A helical tyrosine sits at the center of this binding site, flanked by a short strand and surrounded by glutamates. It belongs to the target, an archaeal protein containing a HicB-like antitoxin domain. The binder is a 120-residue nanobody (VHH).

Target sequence: MELQLTAVLRKEDVGGYSSVCPELEVASQGETVDEAIENLKEATELYLEGAKELGVLNEKLSEAGIEIKEGCVRKSPVLTTPIHAVMPA

Starting nanobody: QVQLQESGGGLVQAGGSLRLSCAASGSSLSNFLVDWDRQAPGKQRELVATIALGDGTLYADSVKGRFTISRDNAKNTVYLQMNSLKPEDTAVYYCNAKLKRPSTGRQDYWGQGTQVTVSS

Co-folded model of the target and the binder:
């Protein structure tokens, strides 16, 4: 069973990329975008394993707004969109 | 290669508090998911709390609201603050650092444990 979660990446000034899964607050990093994504996926899988072991997996998914129904995986409710803000004078 | 050393255990009265530390050496805990597990005599080891890089934490229902896991990356250390301790919290507490990478596979490092004894 797979979850569709969000990866948010930032290019770092010192090189490489940081990555975060905002739904679960798990983070990682890599030298390339692909590496940062793959490392985040694996860190997230370890986190989910712990949640299952503790019996809180459904609680954590519900807190993230993710429903699991009859073996089907729903997408995260996270949406991204740009905003325009005015800089202070 | 990561070496983990727990400290901060001891004897405490019920209702008291302890703070456990898990200090790492040999390598940084960056990107490690770190657990605290415990094992009481004659019982199976059980997961108590987990912290990921970032703010992702998990707690067993039996300790939720009483225990807090935290991480200080500058000190390469993970903590378990244990409040409102009960006799059933008596156990050896272990820290466990986990990392999974495509190139190296799963890595799993354990400390030697620290004894917590809660008297009634």

All structures and binding outcomes here are predictions drawn from modeled interfaces, and none is measured. Residues are numbered sequentially along each chain, without an antibody numbering scheme. Mutations are always in the binder, and each variant is built on and compared with the baseline, the best design up to that point.

In the starting model, the binder's CDR2 loop makes backbone hydrogen bonds with target strand residues E25 and A27. Binder L33 and L58 both rest against the central tyrosine, target Y47, while framework residue L47 of the binder meets target G50, E53 and L54. In CDR3, K100 and R106 form salt bridges with target E45 and E49, respectively.

## Variant 1

In the variant carrying G54→Y and G56→Q, predicted recognition of the target is far poorer. Both glycines lie in CDR2, where G54 grazes target E25 and A27 and G56 shares a backbone hydrogen bond with target E25. No reliable complex emerges after mutation. The added side chains may crowd the strand or reshape the loop.

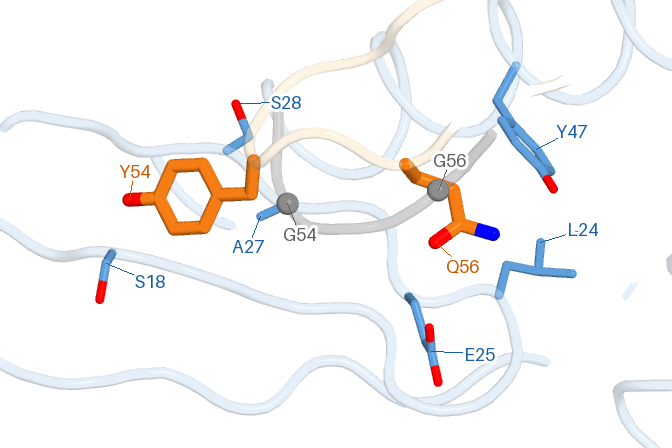
G54→Y and G56→Q are shown near target E25, A27 and Y47, with old side chains in gray, new ones in orange and target residues in blue. In every panel, a dashed line is a polar contact in that particular model; the text follows the consensus of the predictions, so the two can differ.

## Variant 2

As long as N31→L and G56→H are included, the binder is expected to fall far short of the baseline. Leucine replaces a polar CDR1 residue that lies against target Q29, and histidine puts a ring on the position bonded to target E25. The variant cannot be placed with confidence, so its new contacts are unknown.

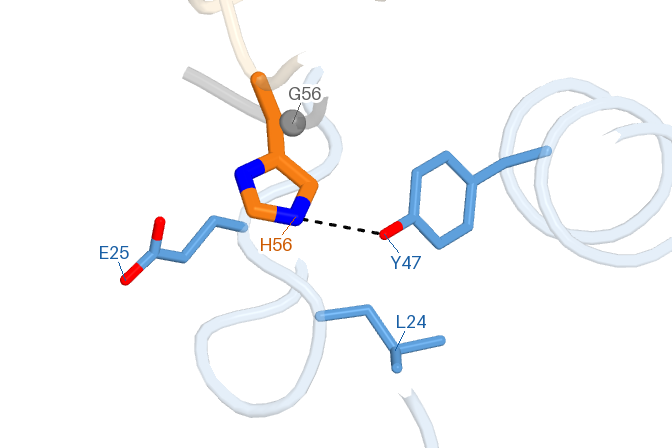
G56→H is shown with target L24, E25 and Y47.

## Variant 3

Incorporating G56→N and Y59→P is predicted to reduce affinity sharply. Binder Y59 only brushes target L54 and V56, but proline would constrain the backbone beside binder L58, while asparagine alters the position paired with target E25. Either might distort CDR2, although there is no dependable bound structure to show it.

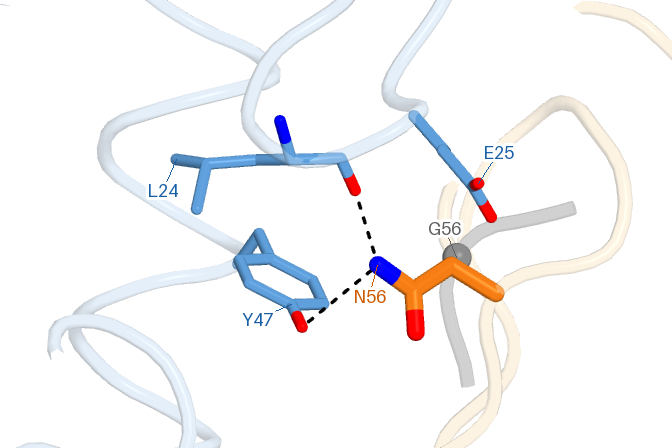
G56→N appears beside target L24, E25 and Y47.

## Variant 4

The combination of G54→S and Y59→T is flagged for a possible large loss of computed affinity. Both original CDR2 residues touch the target only lightly, yet the variant has no well-defined binding mode. The contacts do not explain this, and a role in maintaining loop shape is one possibility.

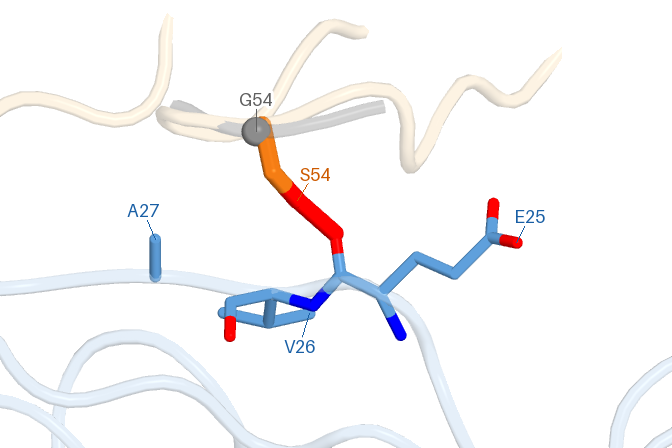
G54→S is drawn alongside target E25, V26 and A27.

## Variant 5

In models of the complex, the variant with G56→K and L58→M binds less favorably than the baseline. K56 forms a salt bridge with target E25 and lies against target Y47, M58 keeps the leucine's partners, and binder K98 reaches target L46. However, the backbone hydrogen bonds from binder positions 55 and 56 to target E25 disappear, and binder L33 and A52 leave target Y47 and V26, respectively. The new charge pair apparently does not repay this rearrangement.

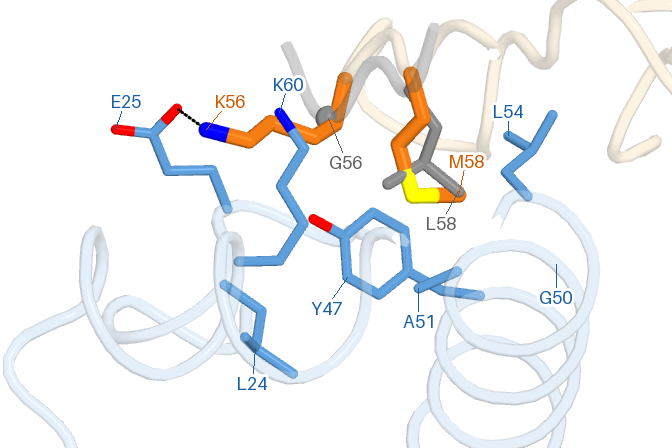
G56→K and L58→M are shown among target E25, Y47, G50, A51 and K60.

## Variant 6

If L58→F is introduced, the baseline is predicted to remain much the better binder. In CDR2, L58 occupies a patch formed by target Y47, G50, A51 and K60, and phenylalanine yields no credible complex. Since this mutation stands alone, hydrophobicity is evidently not enough here. A broad, rigid ring probably fits the helix surface less well than branched leucine.

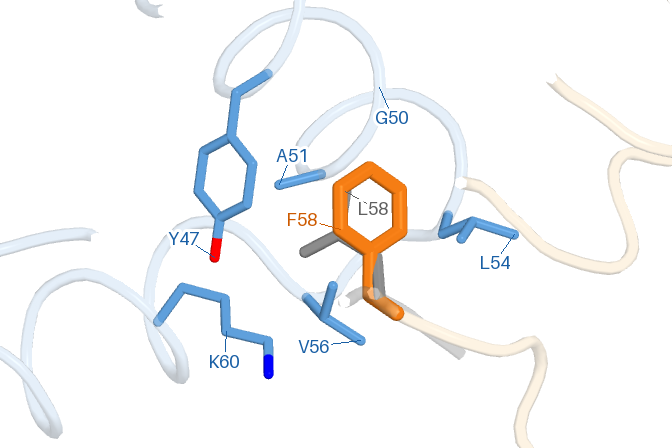
L58→F is shown with target Y47, G50, A51 and K60.

## Variant 7

With L58→M and R106→T, modeled recognition of the target is far poorer. M58 retains the leucine's contacts and adds target V56, whereas T106 in CDR3 gives up the salt bridge to target E49 and merely skims target L46. Binder K100 picks up target E49, binder L53 shifts from target A27 to A43, and binder L33 and A52 again lose target Y47 and V26. Those last losses occur in both methionine variants, which suggests that M58 disturbs nearby packing. Removing the arginine may add to the cost.

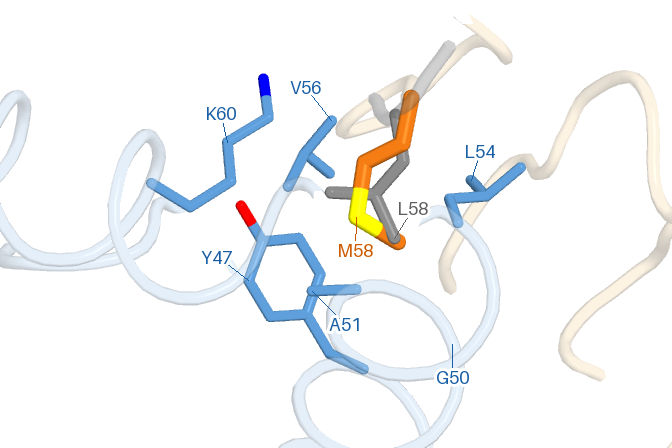
L58→M is drawn with target Y47, G50, A51, V56 and K60.

## Variant 8

A binder that includes G54→L and P102→R is expected to underperform the baseline by a wide margin. P102 in CDR3 rests on target E38 and E42, so arginine would seem electrostatically suitable, but the model settles on no trustworthy arrangement. Any benefit could be masked by the bulk that leucine adds next to the target strand.

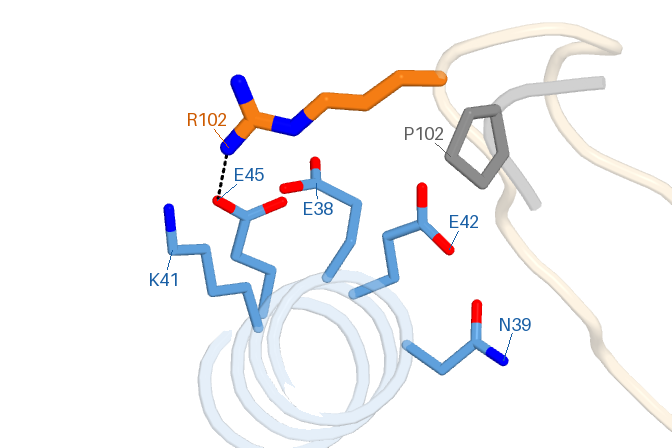
P102→R appears near target E38, N39, K41, E42 and E45.

## Variant 9

Incorporating L53→Y and G54→F greatly reduces predicted affinity. Binder L53 lies against target A27 and shares a backbone hydrogen bond with it. Adjacent aromatic rings may be too large for this close approach of CDR2 to the strand, though the variant's position is too uncertain to confirm a clash.

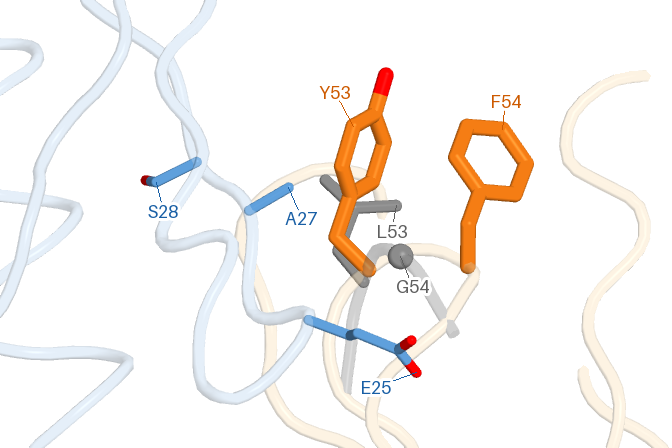
L53→Y and G54→F are shown beside target E25, A27 and S28.

## Variant 10

The A52→L mutation is flagged for a possible steep drop in modeled affinity. This CDR2 alanine sits against target V26, and with leucine no convincing bound state is found. The likely reading is that the space accepts a methyl group but cannot take a larger, branched side chain.

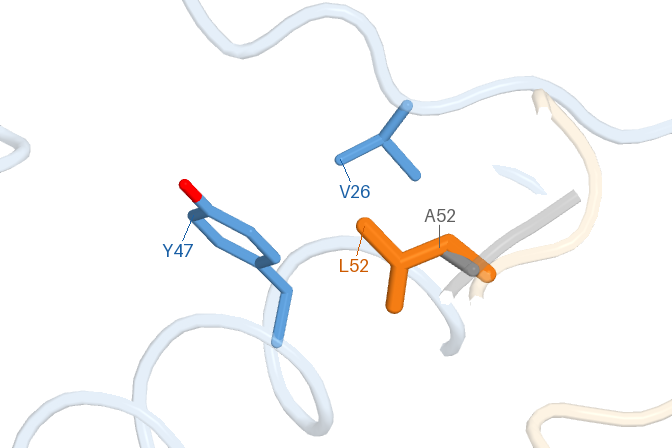
A52→L is shown with target V26 and Y47.

## Variant 11

In the computed complex, the variant with N31→E and P102→A binds more favorably than the baseline. E31 in CDR1 turns a packing contact with target Q29 into a hydrogen bond, while A102 makes lighter contact with target E38 and E42 than proline does. The longer reach of glutamate may help, as may a less constrained CDR3, but their effects cannot be separated. Both mutations enter the baseline.

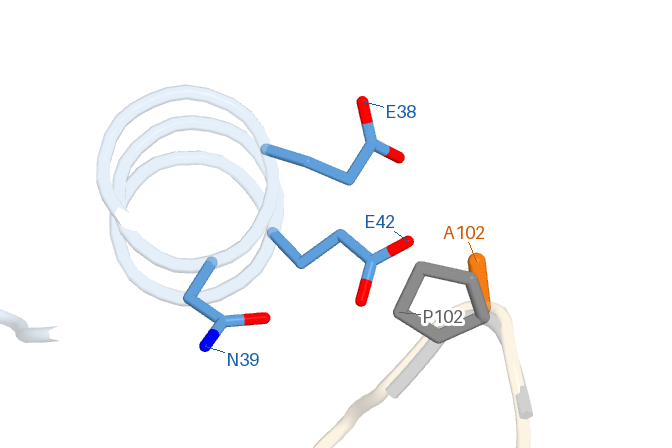
P102→A is drawn near target E38, N39 and E42.

## Variant 12

If L33→I and L58→Y are added, the baseline is predicted to be by far the better binder. I33 in CDR1 still meets target L46 and Y47. Y58 hydrogen-bonds to the backbone of target Y47 and A51 and reaches target L54 and V56, but leaves target K60. Elsewhere, binder L47 loses target E53, binder K100 its salt bridge to target E45, and binder R101 its hydrogen bond to target N39. The ring may gain its local contacts by displacing the rest of the interface.

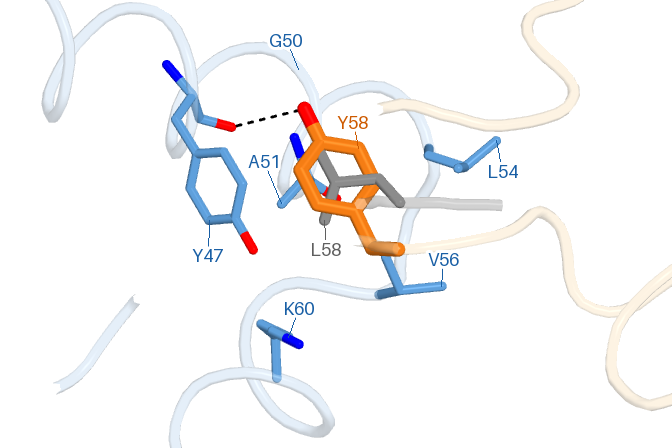
L58→Y is shown among target Y47, A51, L54, V56 and K60.

## Variant 13

In the G56→P variant, predicted recognition of the target is better. The glycine's backbone hydrogen bond to target E25 gives way to packing of the proline ring against target E25, V26 and Y47. Binder A52 moves from target V26 to Y47, while binder L33 and L53 lose their packing against target Y47 and A27, respectively.

Proline probably supplies a compact nonpolar surface and steadies CDR2, which the polar side chains tried here in paired mutations are less able to do. P56 is carried forward.

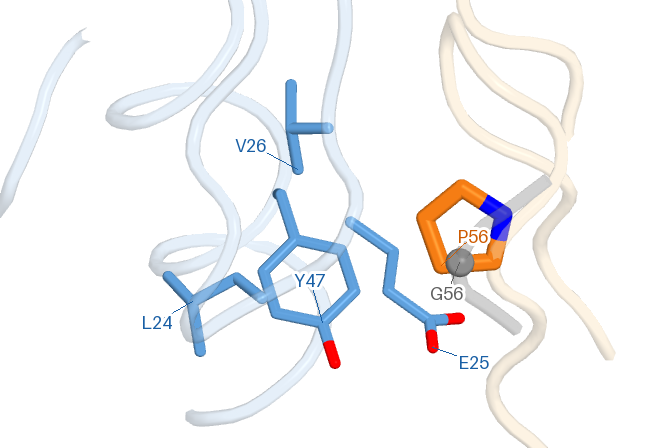
G56→P appears with target L24, E25, V26 and Y47.

## Variant 14

As long as L33→I and L58→P are present, the binder is expected to trail far behind the baseline. The original leucines cover target L46 and the patch around target Y47, and the variant has no reliable placement. Proline at position 58 may both underfill that patch and bend the backbone, although a contribution from I33 cannot be excluded.

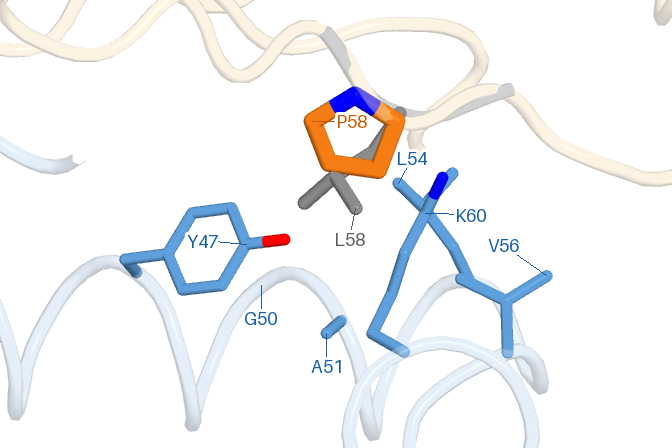
L58→P is drawn with target Y47, G50, A51 and K60.

## Variant 15

Incorporating P56→A and R101→Y is predicted to lower affinity greatly. A56 keeps contact with target E25 and Y47 but not V26, and binder L53 gains packing against target A27 and S28. In CDR3, Y101 lies against target N39 as the arginine does. These modest changes do not account for the size of the loss, which may reflect a looser CDR2 or the removal of positive charge near an acidic helix.

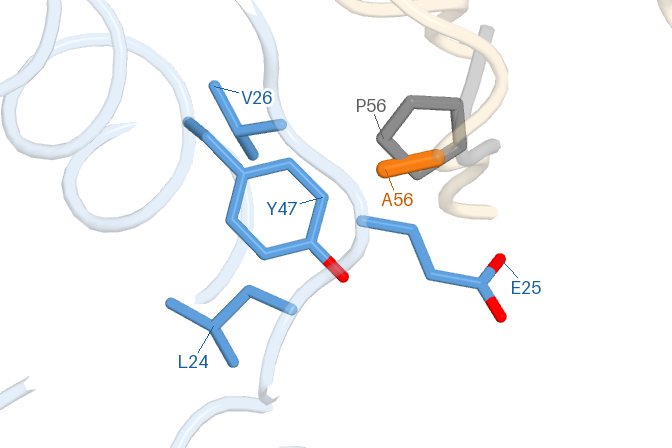
P56→A is shown beside target E25, V26 and Y47.

## Variant 16

Together, L53→Y and K100→Y are flagged for a possible loss of predicted affinity. Y53 preserves the backbone hydrogen bond to target A27 and trades target A43 for packing along target A27, S28 and Q29. Y100 still touches target E42 but forfeits the lysine's salt bridges to target E42 and E45 and its contact with target L46. The missing charge pairs plausibly outweigh the gains, which include binder L33 meeting target Y47 and binder K98 meeting target L46.

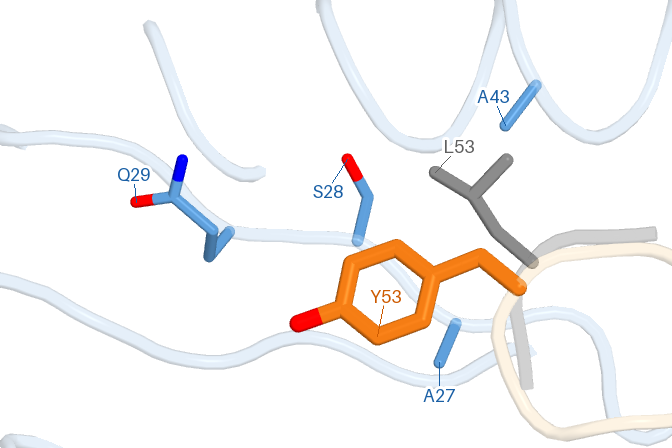
L53→Y appears alongside target A27, S28, Q29 and A43.

## Variant 17

In models of the complex, the S103→D variant binds about as favorably as the baseline. The CDR3 serine has no persistent target contact, and aspartate brings a negative charge near target E35. Any repulsion seems small, perhaps because solvent screens it at the rim of the interface. The mutation is not retained.

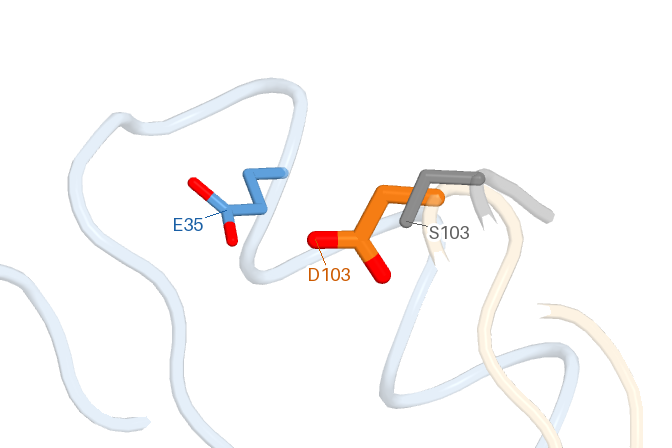
S103→D is shown with target E35.

## Variant 18

If L53→P and Q107→L are introduced, the baseline is predicted to be outperformed. P53 loses contact with target A43 but keeps the backbone hydrogen bond to target A27, presumably through its carbonyl, since proline has no amide hydrogen. Position 107 in CDR3 makes no lasting target contact before or after.

Binder E31 now hydrogen-bonds to target S28 and lies against target Q29, and binder L33 regains target Y47. A like-charge approach between binder D37 and target E53 disappears, as does the contact of binder A102 with target E38. A stiffer CDR2 could underlie this reseating, but neither mutation is tested alone. Both join the baseline.

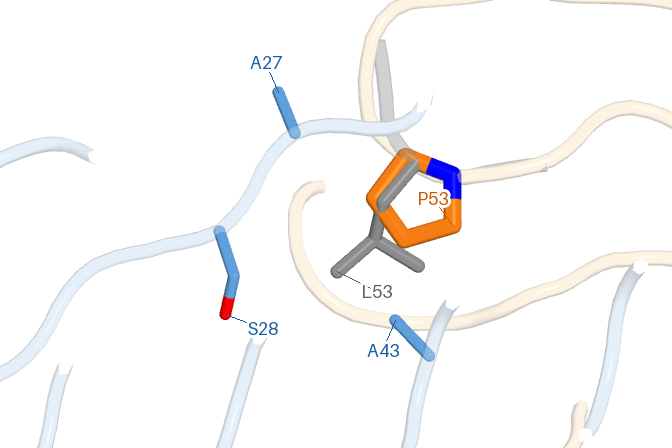
L53→P is drawn near target A27, S28 and A43.

## Variant 19

In the variant with L33→I and R101→E, computed recognition of the target is poorer. I33 maintains the contacts with target L46 and Y47. R101 rests against target N39 and has a backbone hydrogen bond to target E42, whereas E101 scarcely reaches either. Repulsion from the acidic helix is a reasonable inference, although isoleucine may also carry a cost. The baseline is unchanged.

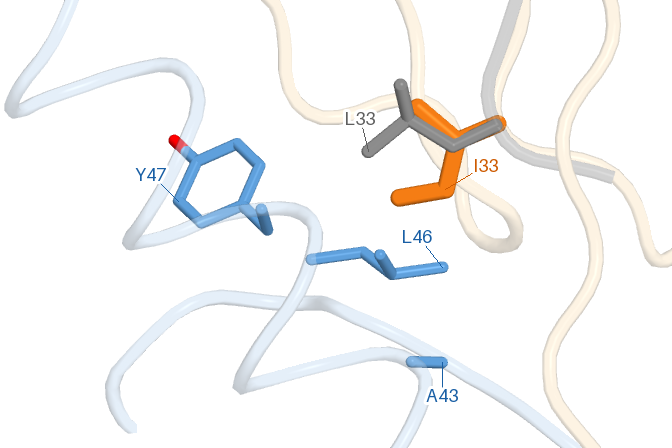
L33→I is shown with target A43, L46 and Y47.

## Final design and target preferences

The best design is variant 18, which carries N31→E, L53→P, G56→P, P102→A and Q107→L. It is predicted to bind far better than the starting nanobody, and its interface is modeled with confidence.

Final sequence: QVQLQESGGGLVQAGGSLRLSCAASGSSLSEFLVDWDRQAPGKQRELVATIAPGDPTLYADSVKGRFTISRDNAKNTVYLQMNSLKPEDTAVYYCNAKLKRASTGRLDYWGQGTQVTVSS

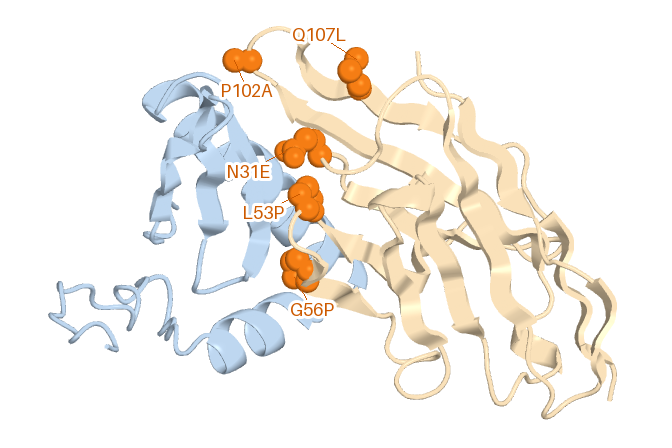
The whole final complex shows the target in pale blue and the binder in pale orange, with side chains that differ from the start as orange spheres.

The predictions favor a compact CDR2 fitted against the target's E25–A27 strand and Y47. On the binder, this means a small alanine at 52, proline at 56, leucine at 58, and a backbone hydrogen bond from position 53, where proline is accommodated. Single mutations support the choices at 52, 56 and 58. The evidence for P53, for a hydrogen-bonding glutamate at 31, and for A102 and L107 comes only from pairs.

Around this core, the favored models keep binder leucines 33 and 47 against the target's helical surface. They also keep CDR3 basic, with K100, R101 and R106 facing target E45, E42 and E49, while binder K64 pairs with target E59.

The predictions disfavor extra bulk at binder position 52 and aromatic rings at 58. With the caveat that these changes come paired with others, they also argue against replacing binder G54 or Y59, placing polar side chains at 56, using methionine or proline at 58 or isoleucine at 33, and removing the interface's positive charges from CDR3. A new salt bridge or hydrogen bond does not by itself improve predicted binding, and is best judged together with the contacts it displaces.